Antibody variants against the PH domain of human neurobeachin-like protein 2

The starting design was an antibody Fv that sat across the strands and neighbouring loops of the BEACH-type PH domain of human neurobeachin-like protein 2. All structures and outcomes described here are predictions from a structural model, plausible but not verified by experiment.

Target sequence: EQREKLVLSAECQLVTVVAVVPGLLEVTTQNVYFYDGSTERVETEEGIGYDFRRPLAQLREVHLRRFNLRRSALELFFIDQANYFLNFPCKVGTTPVSSPSQTPRPQPGPIPPHTQVRNQVYSWLL

Starting design: VH: QVQLQESGPGLVKPSQTLSLTCSFSGFSPSDSSMGIGWIRQPSGKGLEWLAHIRYNDIERYNPSLKSRLTISKDTSKNQVSLKITSVTAADTAVYFCAHAFSPFEYFDYWGQGTLVTVSS VL: DIQMTQSTSSLSASVGDRVTITCRASQSIGDDLNWYQQKPGKAVKLLIYYASNLQSGVPSRFSGSGSGTDYTLTISSLQQEDFATYFCQQTYTRYTTFGQGTKLEIK

Predicted starting complex, target first:
Amino acid sequence: EQREKLVLSAECQLVTVVAVVPGLLEVTTQNVYFYDGSTERVETEEGIGYDFRRPLAQLREVHLRRFNLRRSALELFFIDQANYFLNFPCKVGTTPVSSPSQTPRPQPGPIPPHTQVRNQVYSWLL
Amino acid sequence: QVQLQESGPGLVKPSQTLSLTCSFSGFSPSDSSMGIGWIRQPSGKGLEWLAHIRYNDIERYNPSLKSRLTISKDTSKNQVSLKITSVTAADTAVYFCAHAFSPFEYFDYWGQGTLVTVSS
Amino acid sequence: DIQMTQSTSSLSASVGDRVTITCRASQSIGDDLNWYQQKPGKAVKLLIYYASNLQSGVPSRFSGSGSGTDYTLTISSLQQEDFATYFCQQTYTRYTTFGQGTKLEIK
Repeated sequence: EQREKLVLSAECQLVTVVAVVPGLLEVTTQNVYFYDGSTERVETEEGIGYDFRRPLAQLREVHLRRFNLRRSALELFFIDQANYFLNFPCKVGTTPVSSPSQTPRPQPGPIPPHTQVRNQVYSWLL
Repeated sequence: QVQLQESGPGLVKPSQTLSLTCSFSGFSPSDSSMGIGWIRQPSGKGLEWLAHIRYNDIERYNPSLKSRLTISKDTSKNQVSLKITSVTAADTAVYFCAHAFSPFEYFDYWGQGTLVTVSS
Repeated sequence: DIQMTQSTSSLSASVGDRVTITCRASQSIGDDLNWYQQKPGKAVKLLIYYASNLQSGVPSRFSGSGSGTDYTLTISSLQQEDFATYFCQQTYTRYTTFGQGTKLEIK
């Protein structure tokens, strides 16, 4: 019995109107997760910080974006009009995969949404 | 197939530290599907989530108990442990470990539970 | 913190009955609602995940419905093995919480 499978795990920044929040993005065969890696805590009635989970079945659009003049971000749009802006900075000392094929943009064909996100993120990080 | 089993001390005196261990099989502790949560149930009462740890060591805790809880894993033994400090009679419960990919997920496989009684 | 309320703590029914068990969230939680079955001396069993999805190996007489704040678990034709305690759970936040449980007893 196969459970939800991890497709992508990447450090990223969740960019909001008030903060750039470092954390971990996980994309699985079923969900998108963001785990807030900051030490800050938000004390509100909801009290949870910036962690989230969203089902991939509700993901409608993936857009390539610029952040600080670099083409290094994705914006994910969900059916309830929620959106998440995720920046993937290039880390100093990260060794890219020696010969990845770069594509100008993902083709929307039959590729599952989680594979589309993984392929784009890997083209920036590897 | 996933299997989980709790072990614990059975009886703990007030003010001591309660230590619980979850032994699991059907996935390795480094497998990206590995995630173990702890849930407790006082006699005749409902379920209370305590903590969760993932393969990559992301830990999340019930905020009402966070100052007393420590979750950890031992990859060499396929075990996850929970410690609860400064126990009182309110900590008497059946303790379960259960599998969930993430703290945001349902628990698809549970252990049988182990009773811990806090009594002088 | 999101409170999950199961207003009925105990429910009596006979084999063959159609049974509904309700669960209410203190705020909207979308589809992030799960149902569990607990029998004495046995491991807890997942029945329904994400409000309406039947877990593998769970009989089709179980179904879940609802969204927002109000959810139901339905057993369409109660069997002898279905007498148990049923819990709902929200996973909308990482601080997951459970309802108090509804015990289903033989009438």

Numbering is sequential along each chain, and binder residues are marked heavy or light. CDR-H3 lay at the centre, with heavy F101 and F104 against target Y33. Heavy R54, Y55 and N56 converged on target E26. Heavy R60 and light R94 formed salt bridges with target D51, as did light D32 with target R53. Each round applied substitutions to the running best.

1. The first round combined heavy R60F, heavy E105N and light R94V. Both arginines had paired with target D51, while the glutamate had hydrogen-bonded to target N31 and Y33. Predicted affinity was far lower. The binder could not be placed reliably, perhaps because target D51 had lost both charged partners, although no substitution was isolated.

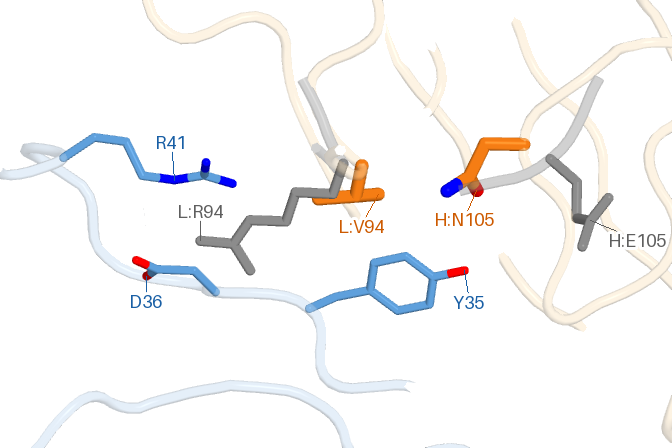
Light R94V and heavy E105N with target Y35, D36 and R41, showing old side chains in gray, new ones in orange and target residues in blue. In every panel, a dashed line is a polar contact in that particular model; the description keeps to bonds found in a majority of the models.

2. Heavy F104L replaced a ring that had rested against target Y33, Y35, D51, F52 and R53. The variant was a poorer predicted binder. The antibody shifted, leaving the leucine against only target E4 and Y33, which suggested that the ring had helped to seat this version of the loop.

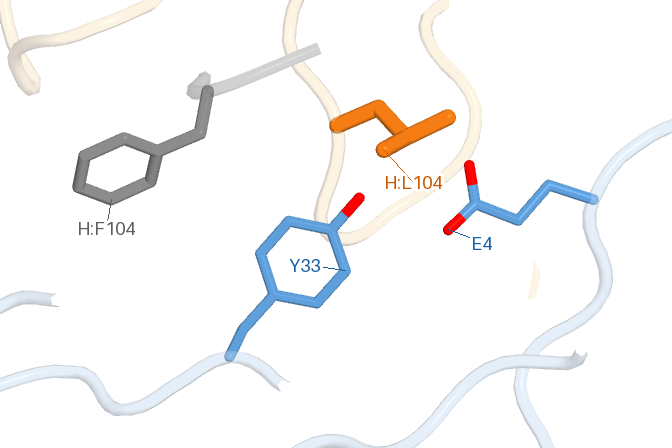
Heavy F104L with target E4 and Y33.

3. Heavy E105Y was paired with light D32W. The glutamate had bonded to target N31 and Y33 near the like charge of E4, and the aspartate had paired with target R53. Predicted affinity was essentially unchanged, and neither was kept. The tyrosine hydrogen-bonded to target E4 and the tryptophan lay against target R53 and P55, possibly offsetting the lost polar contacts.

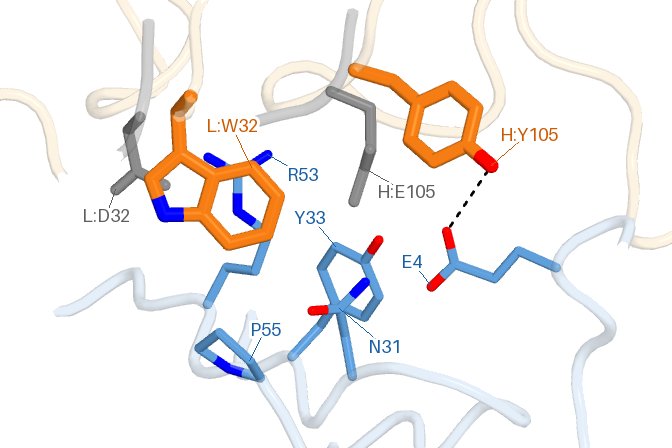
Heavy E105Y and light D32W with target E4, N31, Y33, R53 and P55.

4. Heavy S32M and S102F enlarged two serines, the first touching target L6, the second touching target Y33 and hydrogen-bonding to Y35. The pair was expected to reduce affinity greatly. No dependable binding arrangement emerged; crowding at either site was a possible cause.

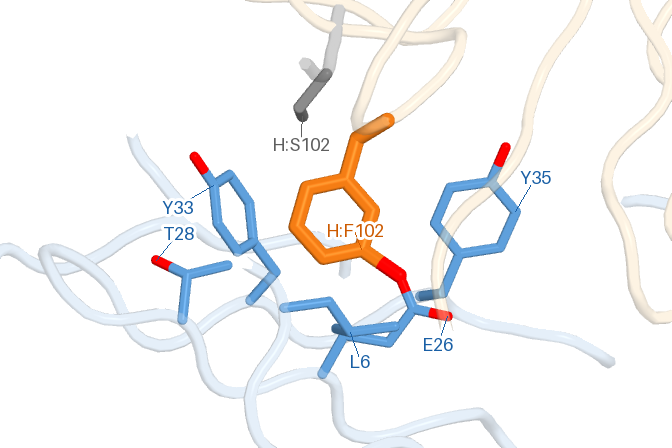
Heavy S102F with target L6, E26, T28, Y33 and Y35.

5. Light Y95Q replaced a CDR-L3 tyrosine that had only grazed target G47 and I48. This was a better predicted binder and became the running best. The glutamine made no lasting contact with the target, so the contacts did not explain the gain.

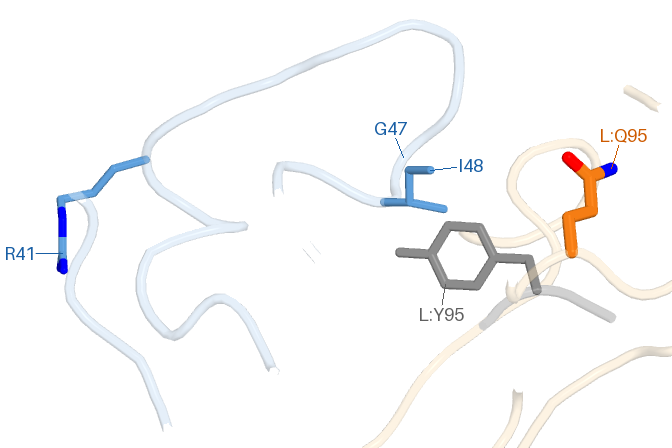
Light Y95Q with target R41, G47 and I48.

6. Heavy N56F, heavy R60H and light T91D came together. The asparagine had bonded to target E26, the arginine to target D36 and D51, and the threonine's backbone to target R53. Predicted affinity was much lower. The model found no convincing placement, possibly because the substitutions removed partners for an acidic surface while adding negative charge.

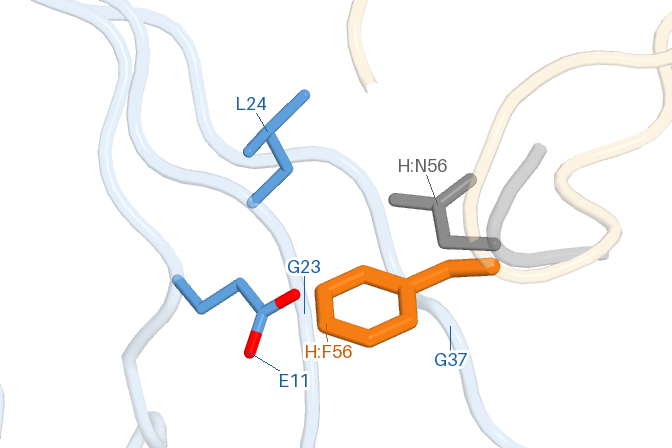
Heavy N56F with target E11, G23, L24 and G37.

7. Heavy R60M and H99Q changed the arginine that bridged target D51 and the D36 backbone, and a histidine with no stable target contact. The result was a far poorer predicted binder. In a shifted pose, the methionine met target Y35 and the glutamine target R3. Every replacement of heavy R60 so far had accompanied a large loss, suggesting that its charge mattered, though it had never been changed alone.

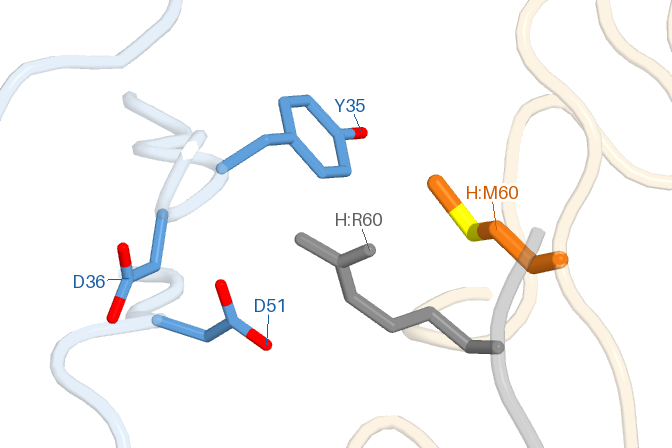
Heavy R60M with target Y35, D36 and D51.

8. This round introduced heavy M34L, D57G and Y106M. Of the old residues, only the tyrosine had reached the target, brushing its Q2. The combination was expected to reduce affinity sharply. None of the new residues held a target contact, yet the antibody moved, so the effect may have arisen through loop shape.

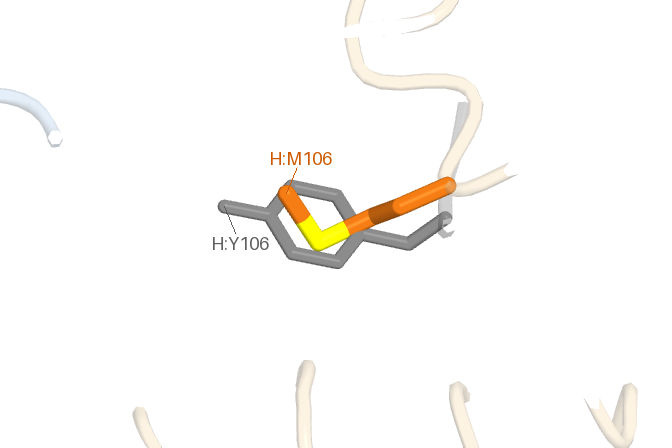
Heavy Y106M, with no target residue near enough to draw.

9. Heavy S32P, P103Y and E105S were made together. The serine had touched target L6, the proline had skimmed target Y35, and the glutamate had bonded to target N31 and Y33 close to E4. Predicted affinity was slightly higher, and all three were carried forward. Heavy P32 stayed on target L6, heavy Y103 lay against target Y35 and hydrogen-bonded to D51, and heavy S105 just reached target Y33. The added aromatic contact and reduced charge repulsion may both have contributed.

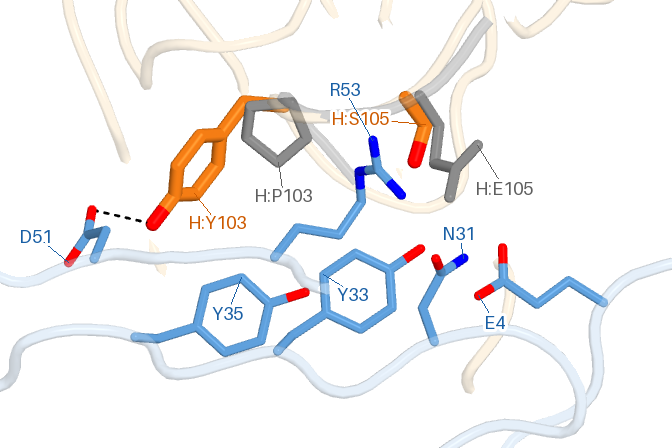
Heavy E105S and P103Y with target E4, N31, Y33, Y35, D51 and R53.

10. Heavy I58L altered a residue resting on target Y35, and light S52D one without a regular target contact. The variant was a poorer predicted binder than the running best. The leucine still met target Y35 and the aspartate found no partner, but heavy R60 lost its salt bridge to target D51, a possible indirect cause.

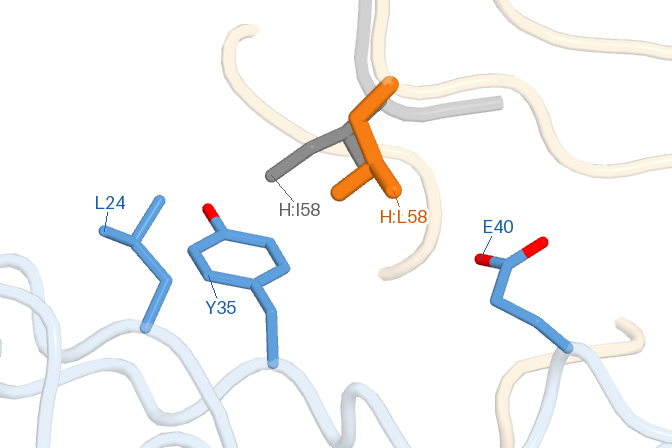
Heavy I58L with target L24, Y35 and E40.

11. Heavy F104L was tried on the current running best, where the ring contacted target Y33, D51, F52 and R53. Predicted affinity stayed about level, and the phenylalanine was retained. Leucine reached the same target residues. The contrast with round 2 suggested that the altered loop, now containing heavy Y103, depended less on this ring.

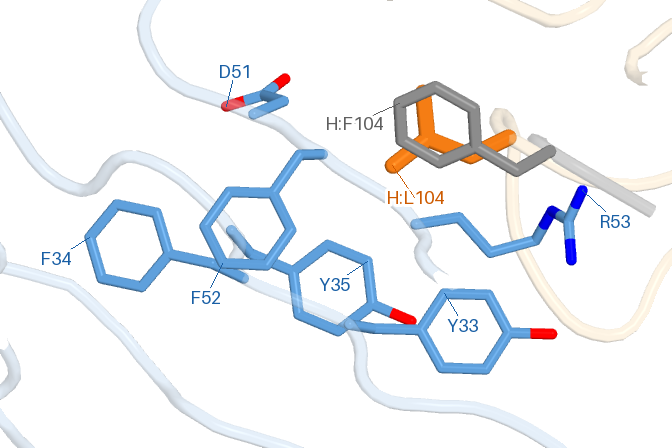
Heavy F104L with target Y33, D51, F52 and R53.

12. Heavy I58L returned with light Q95S. The isoleucine had touched target Y35, whereas the glutamine had no persistent target partner. Together they were expected to reduce affinity. Contacts at both positions were unchanged, but heavy R60 again parted from target D51 and CDR-H3 lost contacts with target E4 and Y33, which may have accounted for the decline.

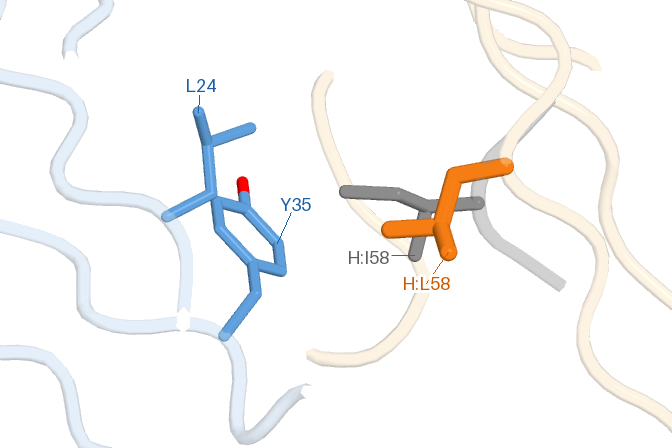
Heavy I58L with target L24 and Y35.

13. Heavy N56M accompanied heavy F104L. The asparagine had lightly touched target L24 and E26, and the phenylalanine had covered target Y33 and D51 to R53. Predicted affinity was lower. The methionine reached target T95, the leucine met target Y33, Y35 and D51, and CDR-H2 lost contacts with target E26 and Y35. Given round 11, the methionine or the pairing was the likelier cause.

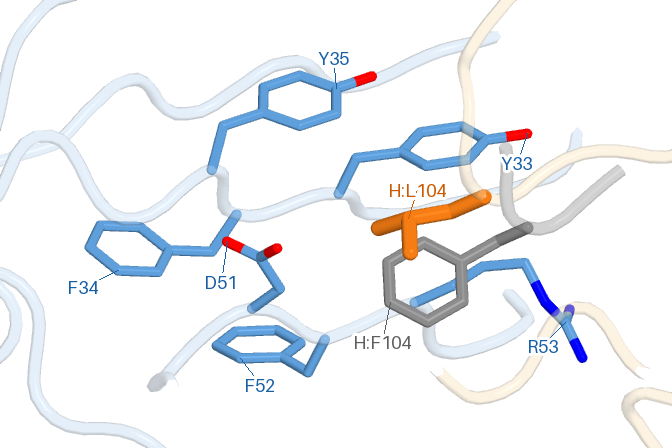
Heavy F104L with target Y33, Y35, D51, F52 and R53.

14. Heavy I58L was made alone, at the contact with target Y35. It was expected to leave affinity much the same and was not adopted. Leucine preserved that contact, so the losses in rounds 10 and 12 probably came from the light-chain substitutions or from the combinations.

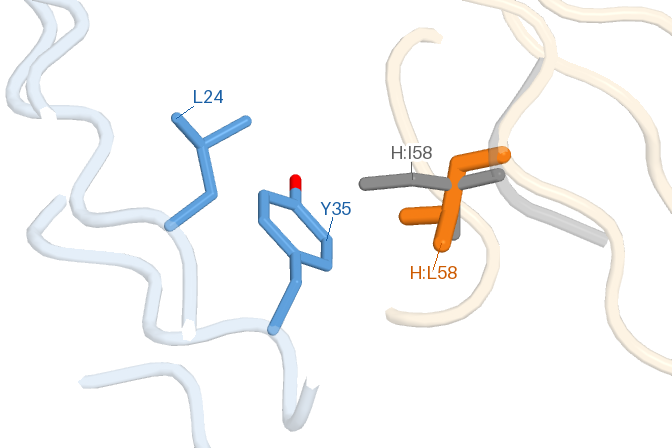
Heavy I58L beside target L24 and Y35.

15. Light S56N and R94Q replaced a serine with no settled target contact and an arginine salt-bridged to target D51. The pair was expected to enhance affinity slightly and joined the running best. The asparagine grazed target Q2, while the glutamine lay against target G47 and D51 and hydrogen-bonded to the backbone of I48, G49 and D51. An amide, able to donate and accept hydrogen bonds, plausibly suited this loop, although its effect was not isolated.

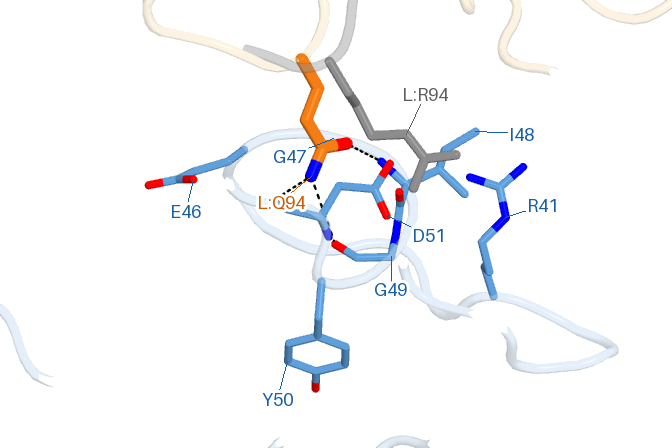
Light R94Q with target G47, I48, G49 and D51.

16. Heavy Y106T shortened a residue that now hydrogen-bonded to target Q30. This gave a far poorer predicted binder. The threonine made no stable target contact, the pose changed, and heavy F101 left target E4, L6 and T28. Consistent with round 8, the tyrosine probably supported the shape of CDR-H3.

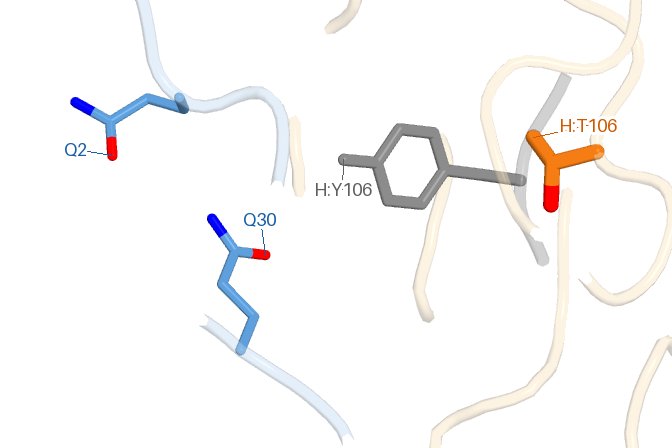
Heavy Y106T with target Q2 and Q30.

The best design overall came from round 15 and carried heavy S32P, P103Y and E105S with light S56N, R94Q and Y95Q. It was a far better predicted binder than the start, and its interface was modelled with confidence.

Final design: VH: QVQLQESGPGLVKPSQTLSLTCSFSGFSPSDPSMGIGWIRQPSGKGLEWLAHIRYNDIERYNPSLKSRLTISKDTSKNQVSLKITSVTAADTAVYFCAHAFSYFSYFDYWGQGTLVTVSS VL: DIQMTQSTSSLSASVGDRVTITCRASQSIGDDLNWYQQKPGKAVKLLIYYASNLQNGVPSRFSGSGSGTDYTLTISSLQQEDFATYFCQQTYTQQTTFGQGTKLEIK

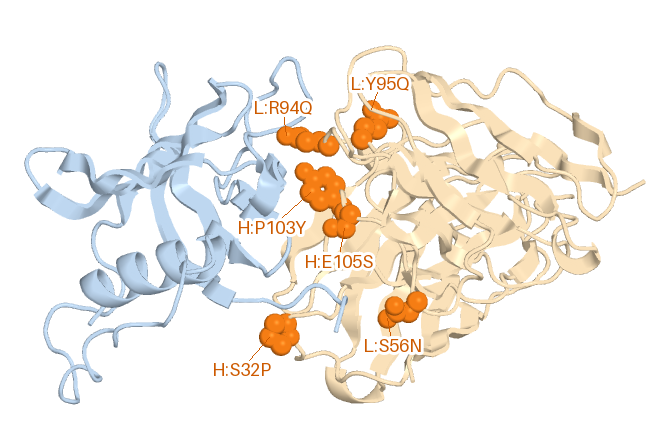
The final complex, with the target in pale blue, the binder in pale orange and side chains that differ from the start as orange spheres.

The predictions favoured an aromatic CDR-H3 over target Y33 and Y35, built from heavy F101, Y103 and F104, with tyrosine at heavy 106 and small polar residues at heavy 102 and 105. Leucine was tolerated at heavy 58, and at heavy 104 only in the later background. Around this centre, the preferred design placed heavy R54 and Y55 at target E26, heavy R60 at target D51 and light D32 at target R53, with a neutral amide at light 94 for the target's loop backbone. The clearest change to avoid was loss of heavy Y106. Combinations that removed heavy R60, put a hydrophobic residue at heavy 56, or added bulk at both heavy 32 and 102 also lowered predicted affinity, although the share of each substitution remained uncertain.